The target is a MafI family immunity protein from Gammaproteobacteria, or possibly one domain of it. Its site is mostly helical and mixes hydrophobic side chains with acidic ones. The binder is a nanobody, numbered sequentially rather than by an antibody scheme. Every structure here is computed rather than measured, as is every gain, loss or tie.

Target sequence: MNSDDLRRELALSKFFNGDSSLNDAVQGLSQDEKKMCIESAFEQEAIRLGIEVWELTLTLISESPEELKCLTMEFHREVAEMVEMDWNDYCHLNGIND

Starting nanobody: EVQLVESGGGLVQPGGSLRLSCAASGGRFGFYVMGWFRQAPGKEREFVAAINTNLGRTAYADSVKGRFTISADNSKNTAYLQMNSLKPEDTAVYYCAKIPSSPPPDWGQGTLVTVSS

This is the structural model for those sequences.
Amino acid sequence: MNSDDLRRELALSKFFNGDSSLNDAVQGLSQDEKKMCIESAFEQEAIRLGIEVWELTLTLISESPEELKCLTMEFHREVAEMVEMDWNDYCHLNGIND
Amino acid sequence: EVQLVESGGGLVQPGGSLRLSCAASGGRFGFYVMGWFRQAPGKEREFVAAINTNLGRTAYADSVKGRFTISADNSKNTAYLQMNSLKPEDTAVYYCAKIPSSPPPDWGQGTLVTVSS
């Protein structure tokens, strides 16, 4: 499981544990149905907030604005590496001052 | 979630031209980096070109600079890759993707470009 998978799993856990309505909604569902329901609700929350799923993920797992900034930069470096894009080009495209 | 569909591939002679399209639907638009990637048989997927659809900034792999041009039409949520002066080494399946993506891009079927005499 890569770093992105670990962050997403932690964010989903925090999201689920903090949402009593969602907890009620998944009662009686199979584990697969529960997982789908939680993931769908998470995506809908990102839409409601007007942000991307990866932004919501980092926001939920961050404990300070400084940590959010650090995690966001780490995420961008991981994406650039995964798609084999030059870091300077990646930053230019995304409007990042590193 | 944004859904991306590639099109425009085909068979072309060296020196020829093709235009690829990447149509986006669903999800949230307006702040995407739309990227083109390609994978030749037996090779790893490589970056080709990208455009930030909001800022208009572009980037190109060195191997395609001067030959390929990326553009976007935000009213159609579509990015285009104009490929000129095609070479046999440009033969690959071409994929488009939104960057960044929390899960890795869901690489679809892509569109095949074959450059051959």

Each round makes replacements in the reference, the best design so far, which at first is the starting nanobody.

## Round 1

In the binder, Y32 grazes target E52, A50 rests against target L93, N52 hydrogen-bonds to that leucine's backbone, and I99 lies against target Y90. What is the predicted effect of Y32R/A50Y/N52M/I99Y on binding?

It suffers greatly, and the binder cannot be placed reliably. Methionine cannot supply asparagine's hydrogen bond, and the new tyrosines may crowd the interface.

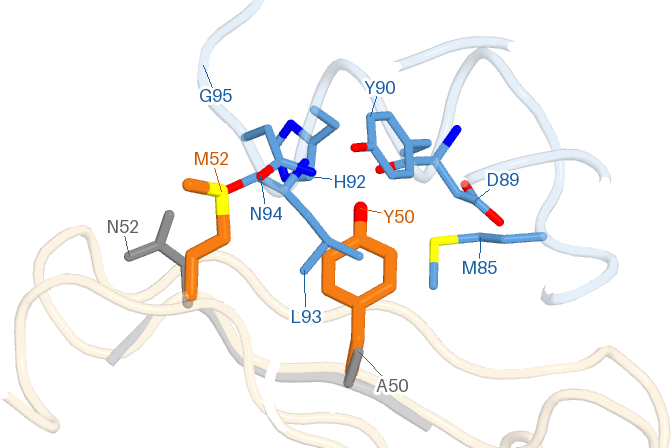
A50Y and N52M laid onto the earlier pose near target Y90, H92 and L93, with old side chains gray, new ones orange and target residues blue. Only one of the repeated predictions is pictured each time, with dashes for its possible hydrogen bonds; the text goes by what most predictions agree on, which may be fewer bonds.

## Round 2

The binder's R57 hydrogen-bonds to the backbone of target H92, K98 forms a salt bridge with target E52, and S102 meets target W54. Is R57S/K98N/S102D predicted to bind more tightly than the reference?

No, far more weakly, with no dependable pose. Removing positive charges and adding a negative one probably suits this acidic surface poorly.

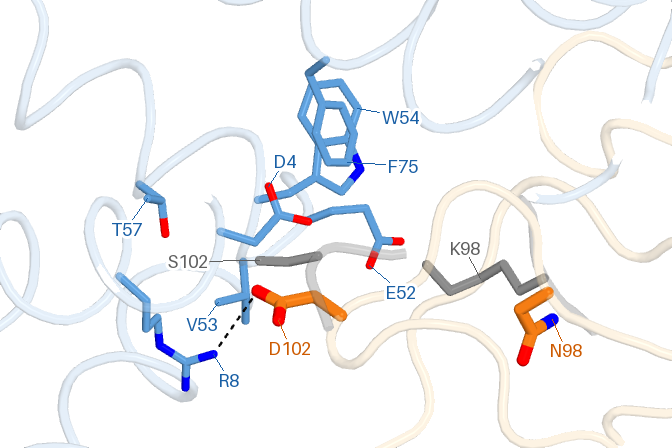
S102D and K98N near target D4, E52 and W54.

## Round 3

N52I/L55W/P100N/P104N alters the binder's hydrogen bond to target L93, its light touch on target L93 and G95, and two CDR3 prolines. P100 sits against target W54, F75 and V79, and P104 against target M82. Does this compromise predicted binding?

Yes, severely, and no clear arrangement emerges. Losing the N52 hydrogen bond is one possible cause among several.

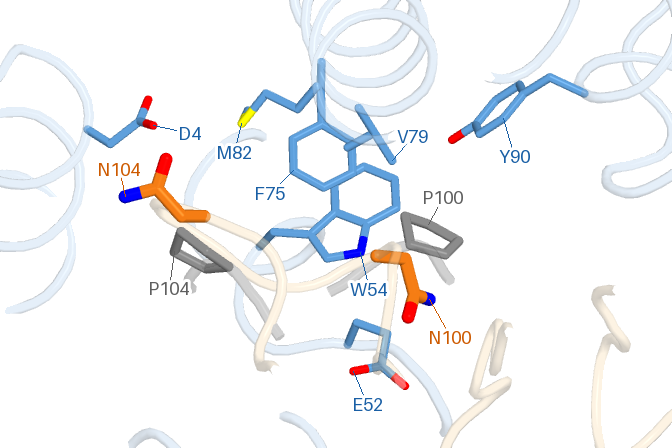
P100N and P104N near target W54, F75, V79 and M82.

## Round 4

Binder A50 contacts target L93, P100 lies among target W54, F75 and V79, and S101 brushes target F75. How does A50V/P100H/S101W affect modelled binding?

It drops sharply, leaving the pose uncertain. Every new side chain is larger, so crowding is plausible.

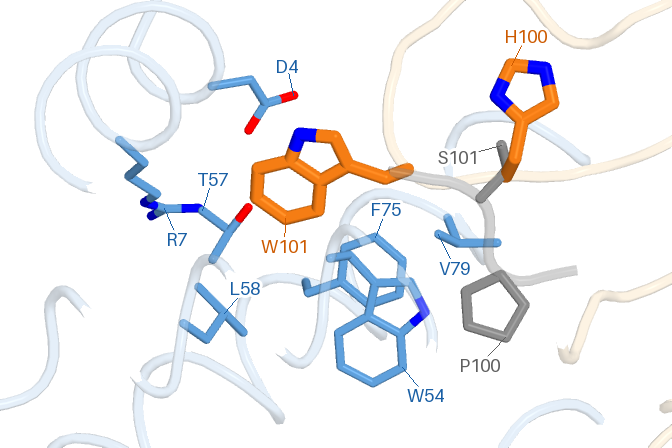
S101W and P100H near target W54, F75 and V79.

## Round 5

Binder G30 has no consistent partner, I99 meets target Y90, P100 meets target W54, F75 and V79, and P104 meets target M82. Is G30I/I99L/P100N/P104R expected to bind more tightly?

Yes, and it becomes the reference. N100 makes a backbone hydrogen bond with target W54, and R104 keeps the contact with target M82. L99 only skims target F75, V79 and V83, while I30 finds no lasting partner. In CDR2, N52 and R57 settle against target L93, and L55 against target N94.

Replacing the prolines may let CDR3 adjust, and arginine complements the acidic surroundings. P100N also appears in round 3, so its company evidently matters.

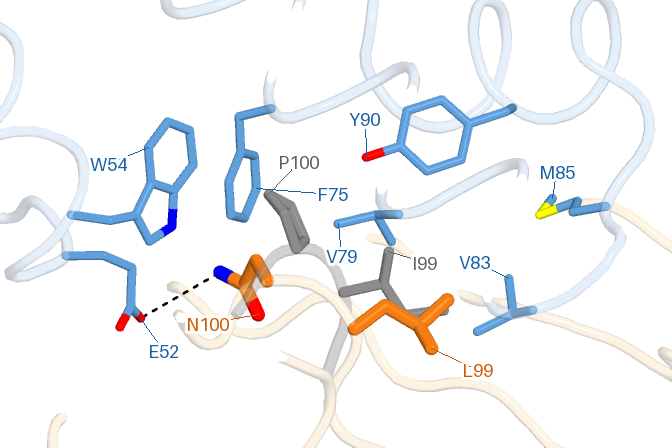
P100N and I99L near target W54, F75, V79 and Y90.

## Round 6

Binder Y32 lightly touches target E52, K98 pairs with that glutamate, and L55 leans on target N94. Does Y32L/L55F/K98S compromise binding in the model?

Yes, heavily, and no trustworthy pose remains. As in round 2, the lysine needed for the salt bridge is gone, which may contribute.

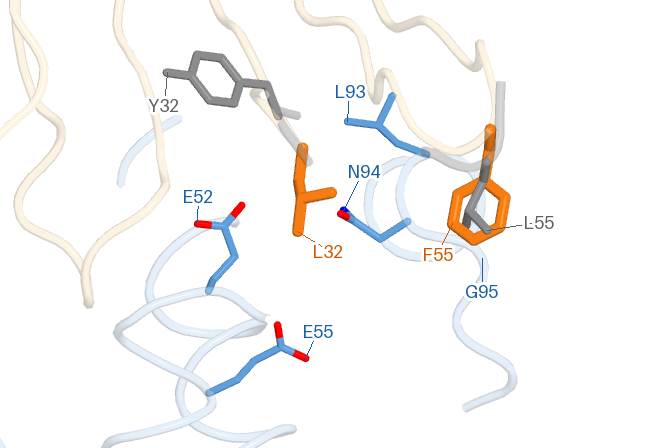
L55F and Y32L near target E52, L93 and N94.

## Round 7

Binder R57 hydrogen-bonds to target H92 and lies against it and target L93, both of which T58 grazes. N100 bonds to target W54, and R104 contacts target M82. What does R57E/T58S/N100R/R104N do to predicted binding?

Binding suffers. E57 still hydrogen-bonds to target H92, and S58 changes little. R100 keeps the backbone bond and reaches target H76 and N94, but N104 hardly meets target M82. Looser packing there and a less positive binder may outweigh the gains.

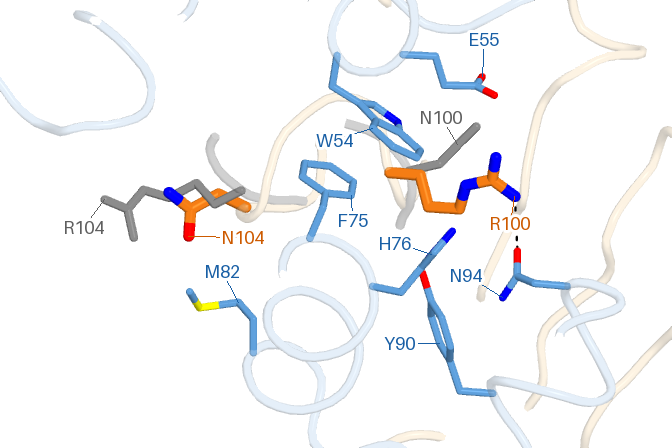
N100R and R104N near target W54, H76, M82 and N94.

## Round 8

Binder F29 has no regular contact, S102 rests against target W54, and P105 against target M82. Does F29S/S102G/P105V bind more tightly in the prediction?

No, binding is essentially unchanged, and the reference stays. S29 hydrogen-bonds to target E52 and V105 spans target M82 and V83, while G102 only brushes target W54, F75 and V79. The gains and losses may cancel.

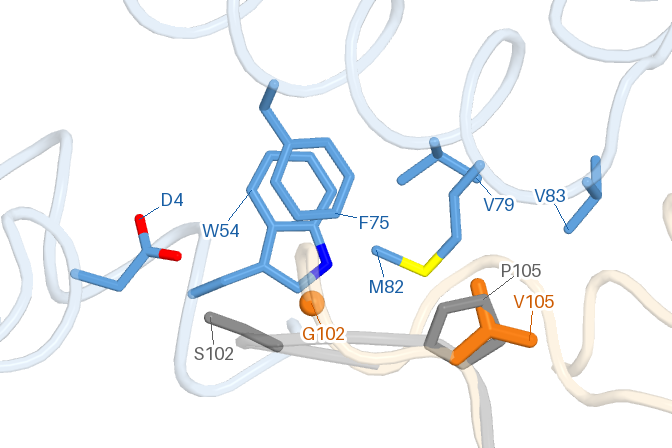
P105V and S102G near target W54, M82 and V83.

## Round 9

Binder L55 contacts target N94. Lighter touches join A59 to target M85, D89 and L93, L99 to target F75, V79 and V83, and S101 to target F75. Does L55D/A59S/L99W/S101T compromise predicted binding?

Yes, greatly. W99 fits against target V79, V83, M85 and Y90, but D55 loses its partner, and S59 and T101 make only glancing contacts. R57 also loses its bond to the target H92 backbone. Disturbing CDR2 may cost more than the tryptophan adds.

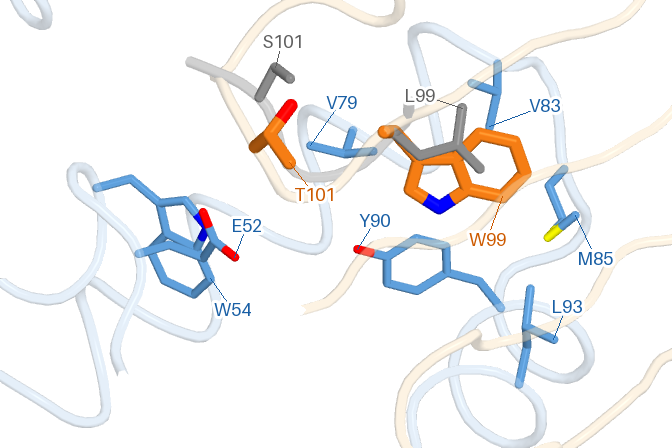
L99W and S101T near target W54, V79, V83 and Y90.

## Round 10

Binder F31 lies against target G50, Y32 skims target E52, A50 meets target L93, and N100 bonds to target W54. What is the computed effect of F31K/Y32N/A50E/N100D?

Binding falls steeply, with no reliable placement. Glutamate beside a leucine and aspartate near target E52 are both plausible liabilities.

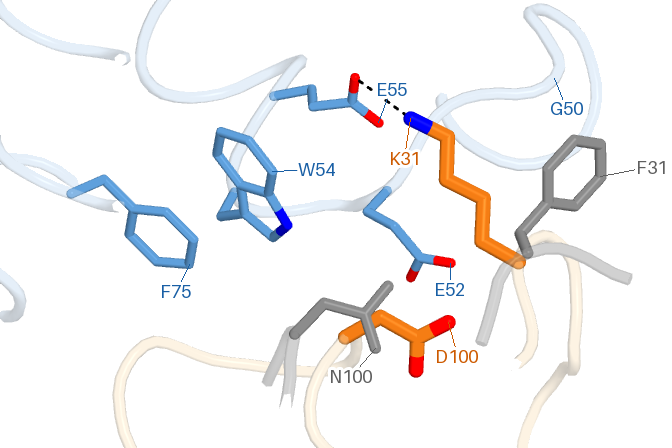
N100D and F31K near target G50, E52 and W54.

## Round 11

Binder K98 pairs with target E52, L99 grazes target F75, V79 and V83, and P105 contacts target M82. Is K98L/L99Y/P105Y predicted to bind more tightly?

No, much more weakly, and its position is unresolved. Leucine cannot form the salt bridge, and the tyrosines may be too bulky.

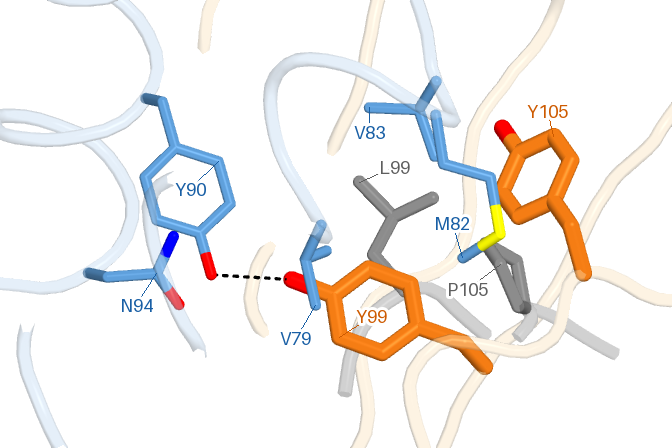
L99Y and P105Y near target V79, M82, V83 and Y90.

## Round 12

Binder F31 meets target G50, K98 pairs with target E52, N100 bonds to target W54, and P103 brushes target D4 and M82. Does F31Y/K98N/N100D/P103T compromise modelled binding?

Yes. T103 hydrogen-bonds to target D4 and contacts target F75 and V79, but Y31 and N98 lack stable partners. D100 sits near target E52, so that glutamate now faces a like charge and has lost its lysine, a likely reason for the decline.

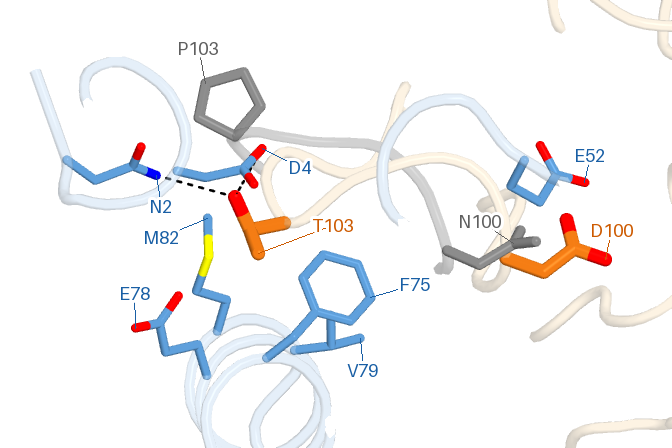
P103T and N100D near target D4, E52, F75 and V79.

## Round 13

Binder R57 engages target H92 and L93, and S102 meets target W54. S101 skims target F75, and P103 skims target D4 and M82. How does R57L/S101M/S102W/P103D affect predicted binding?

It weakens. W102 spreads across target D4, R7, W54, T57, L58 and F75, while M101 and D103 touch only lightly. L57 keeps target L93 but loses target H92. That loss and the added acid may outweigh the broad aromatic contact.

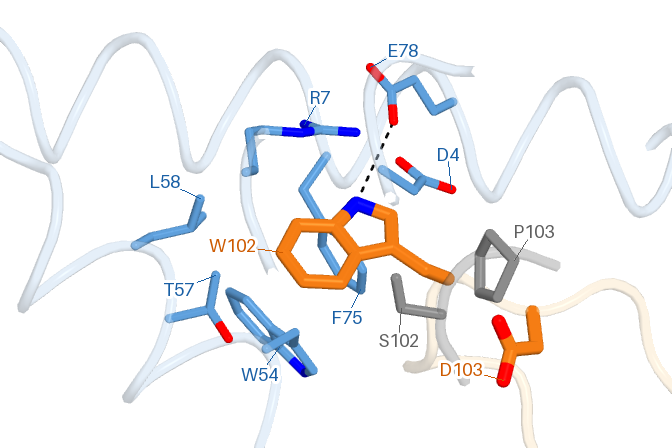
S102W and P103D near target D4, R7, W54 and F75.

## Round 14

In CDR2, I51 grazes target L93, N52 and R57 hydrogen-bond to the backbones of target L93 and H92 respectively, and L55 meets target N94. Is I51Y/N52E/L55M/R57G expected to bind more tightly?

No, far more weakly, and the model settles on no clear pose. Replacing both hydrogen-bonding side chains probably undermines this loop's grip.

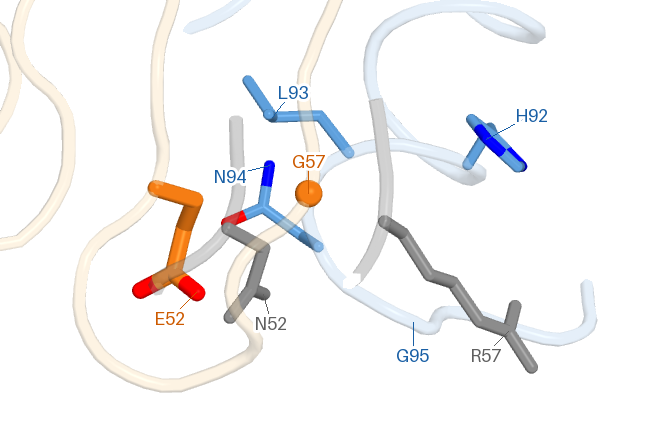
R57G and N52E near target H92, L93 and N94.

## Round 15

Binder A50 contacts target L93, K98 pairs with target E52, S101 brushes target F75, and P105 meets target M82. Does A50L/K98Y/S101W/P105L compromise predicted binding?

Yes, severely. L50 reaches target M85 and L93, W101 covers target E52, W54, F75 and V79, and L105 meets target V83. However, Y98 has no firm partner, and N100 loses its backbone bond to target W54. The added bulk apparently cannot make up for these polar links.

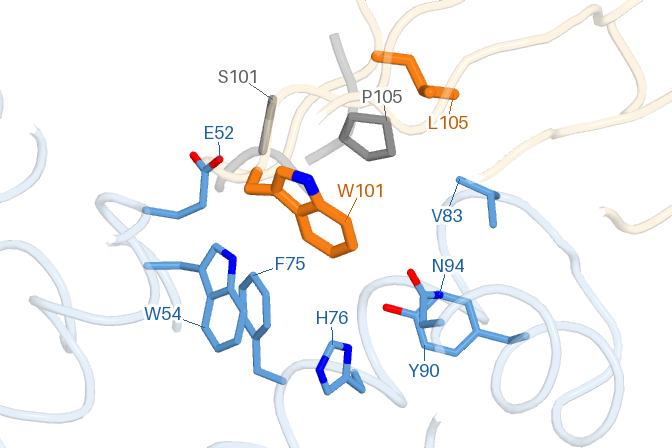
S101W and P105L near target E52, W54, F75 and V83.

## Round 16

Binder Y32 skims target E52, P103 skims target D4 and M82, and P105 rests against target M82. What is the predicted effect of Y32N/P103A/P105V?

Binding improves, and this becomes the reference. N32 has no lasting contact and A103 only grazes target M82, while V105 covers target M82 and V83. Nearby, N100 gains hydrogen bonds to target Y90 and N94, and R104 gains a salt bridge with target D4.

Removing the prolines may let these neighbours reach their partners. P105V also appears in the tie of round 8, so it cannot take the credit alone.

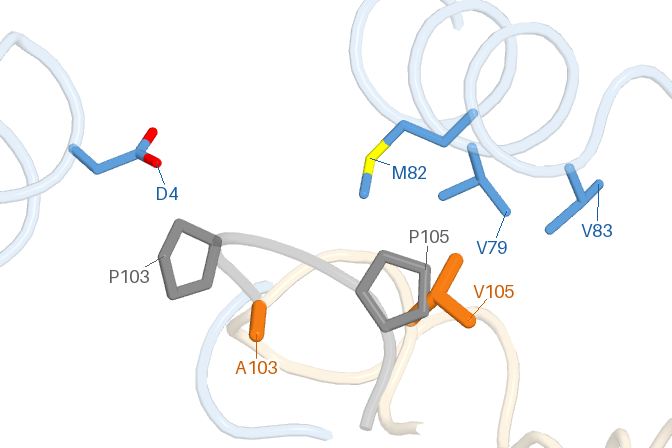
P105V and P103A near target D4, M82 and V83.

## Round 17

Binder I51 brushes target L93, and V105 contacts target M82 and V83. R104 forms salt bridges with target D4 and E78 and lies along target F75, V79 and M82. Is I51R/R104E/V105L predicted to bind more tightly?

No, far more weakly, and the pose shifts. R51 and L105 keep similar contacts, but E104 has no settled partner, and I30 loses its packing against target I51 and E52. Charge reversal beside acidic residues is the likeliest cause.

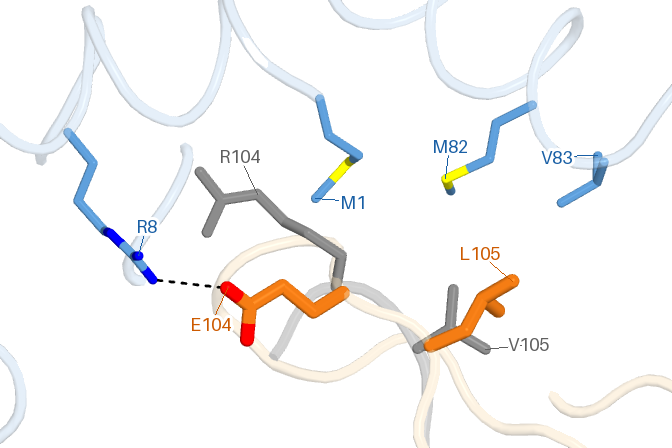
R104E and V105L, with the old binder laid onto the new pose, near target M82 and V83.

## What the predictions favor

The best design comes from round 16 and carries G30I/Y32N/I99L/P100N/P103A/P104R/P105V. It is predicted to bind far better than the start, with a confidently modelled interface.

Final nanobody: EVQLVESGGGLVQPGGSLRLSCAASGGRFIFNVMGWFRQAPGKEREFVAAINTNLGRTAYADSVKGRFTISADNSKNTAYLQMNSLKPEDTAVYYCAKLNSSARVDWGQGTLVTVSS

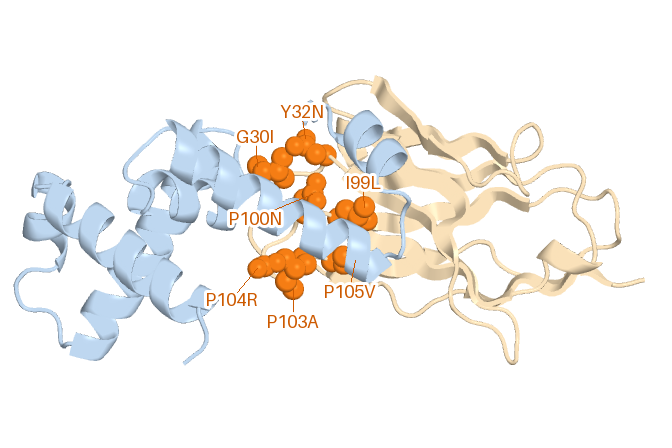
The final complex, with the target pale blue, the binder pale orange and side chains that differ from the start as orange spheres.

The predictions favor positive side chains opposite the target's acids: binder K98 at target E52, R104 at target D4 and E78, and R28 at target E43. Asparagine suits binder position 100, hydrogen-bonding through its backbone to target W54 and also reaching target Y90 and N94.

Around target H92, L93 and N94, the favored CDR2 keeps a small A50, a hydrophobic L55, and N52 and R57 for bonds to the target backbone. Medium-sized aliphatic residues suit binder positions 99 and 105, facing target V79, M82 and V83. Binder I30 lies along target G50 to E52, V33 meets target L93, and framework F37, F47 and W107 cover target V83 and M85.

Replacements always come in groups, so these preferences are inferences. The predictions argue against removing K98 or R104, placing acids at binder positions 100 or 104, enlarging A50 and putting aromatics at 99. Above all, they disfavor trading the established salt bridges and backbone hydrogen bonds for extra bulk.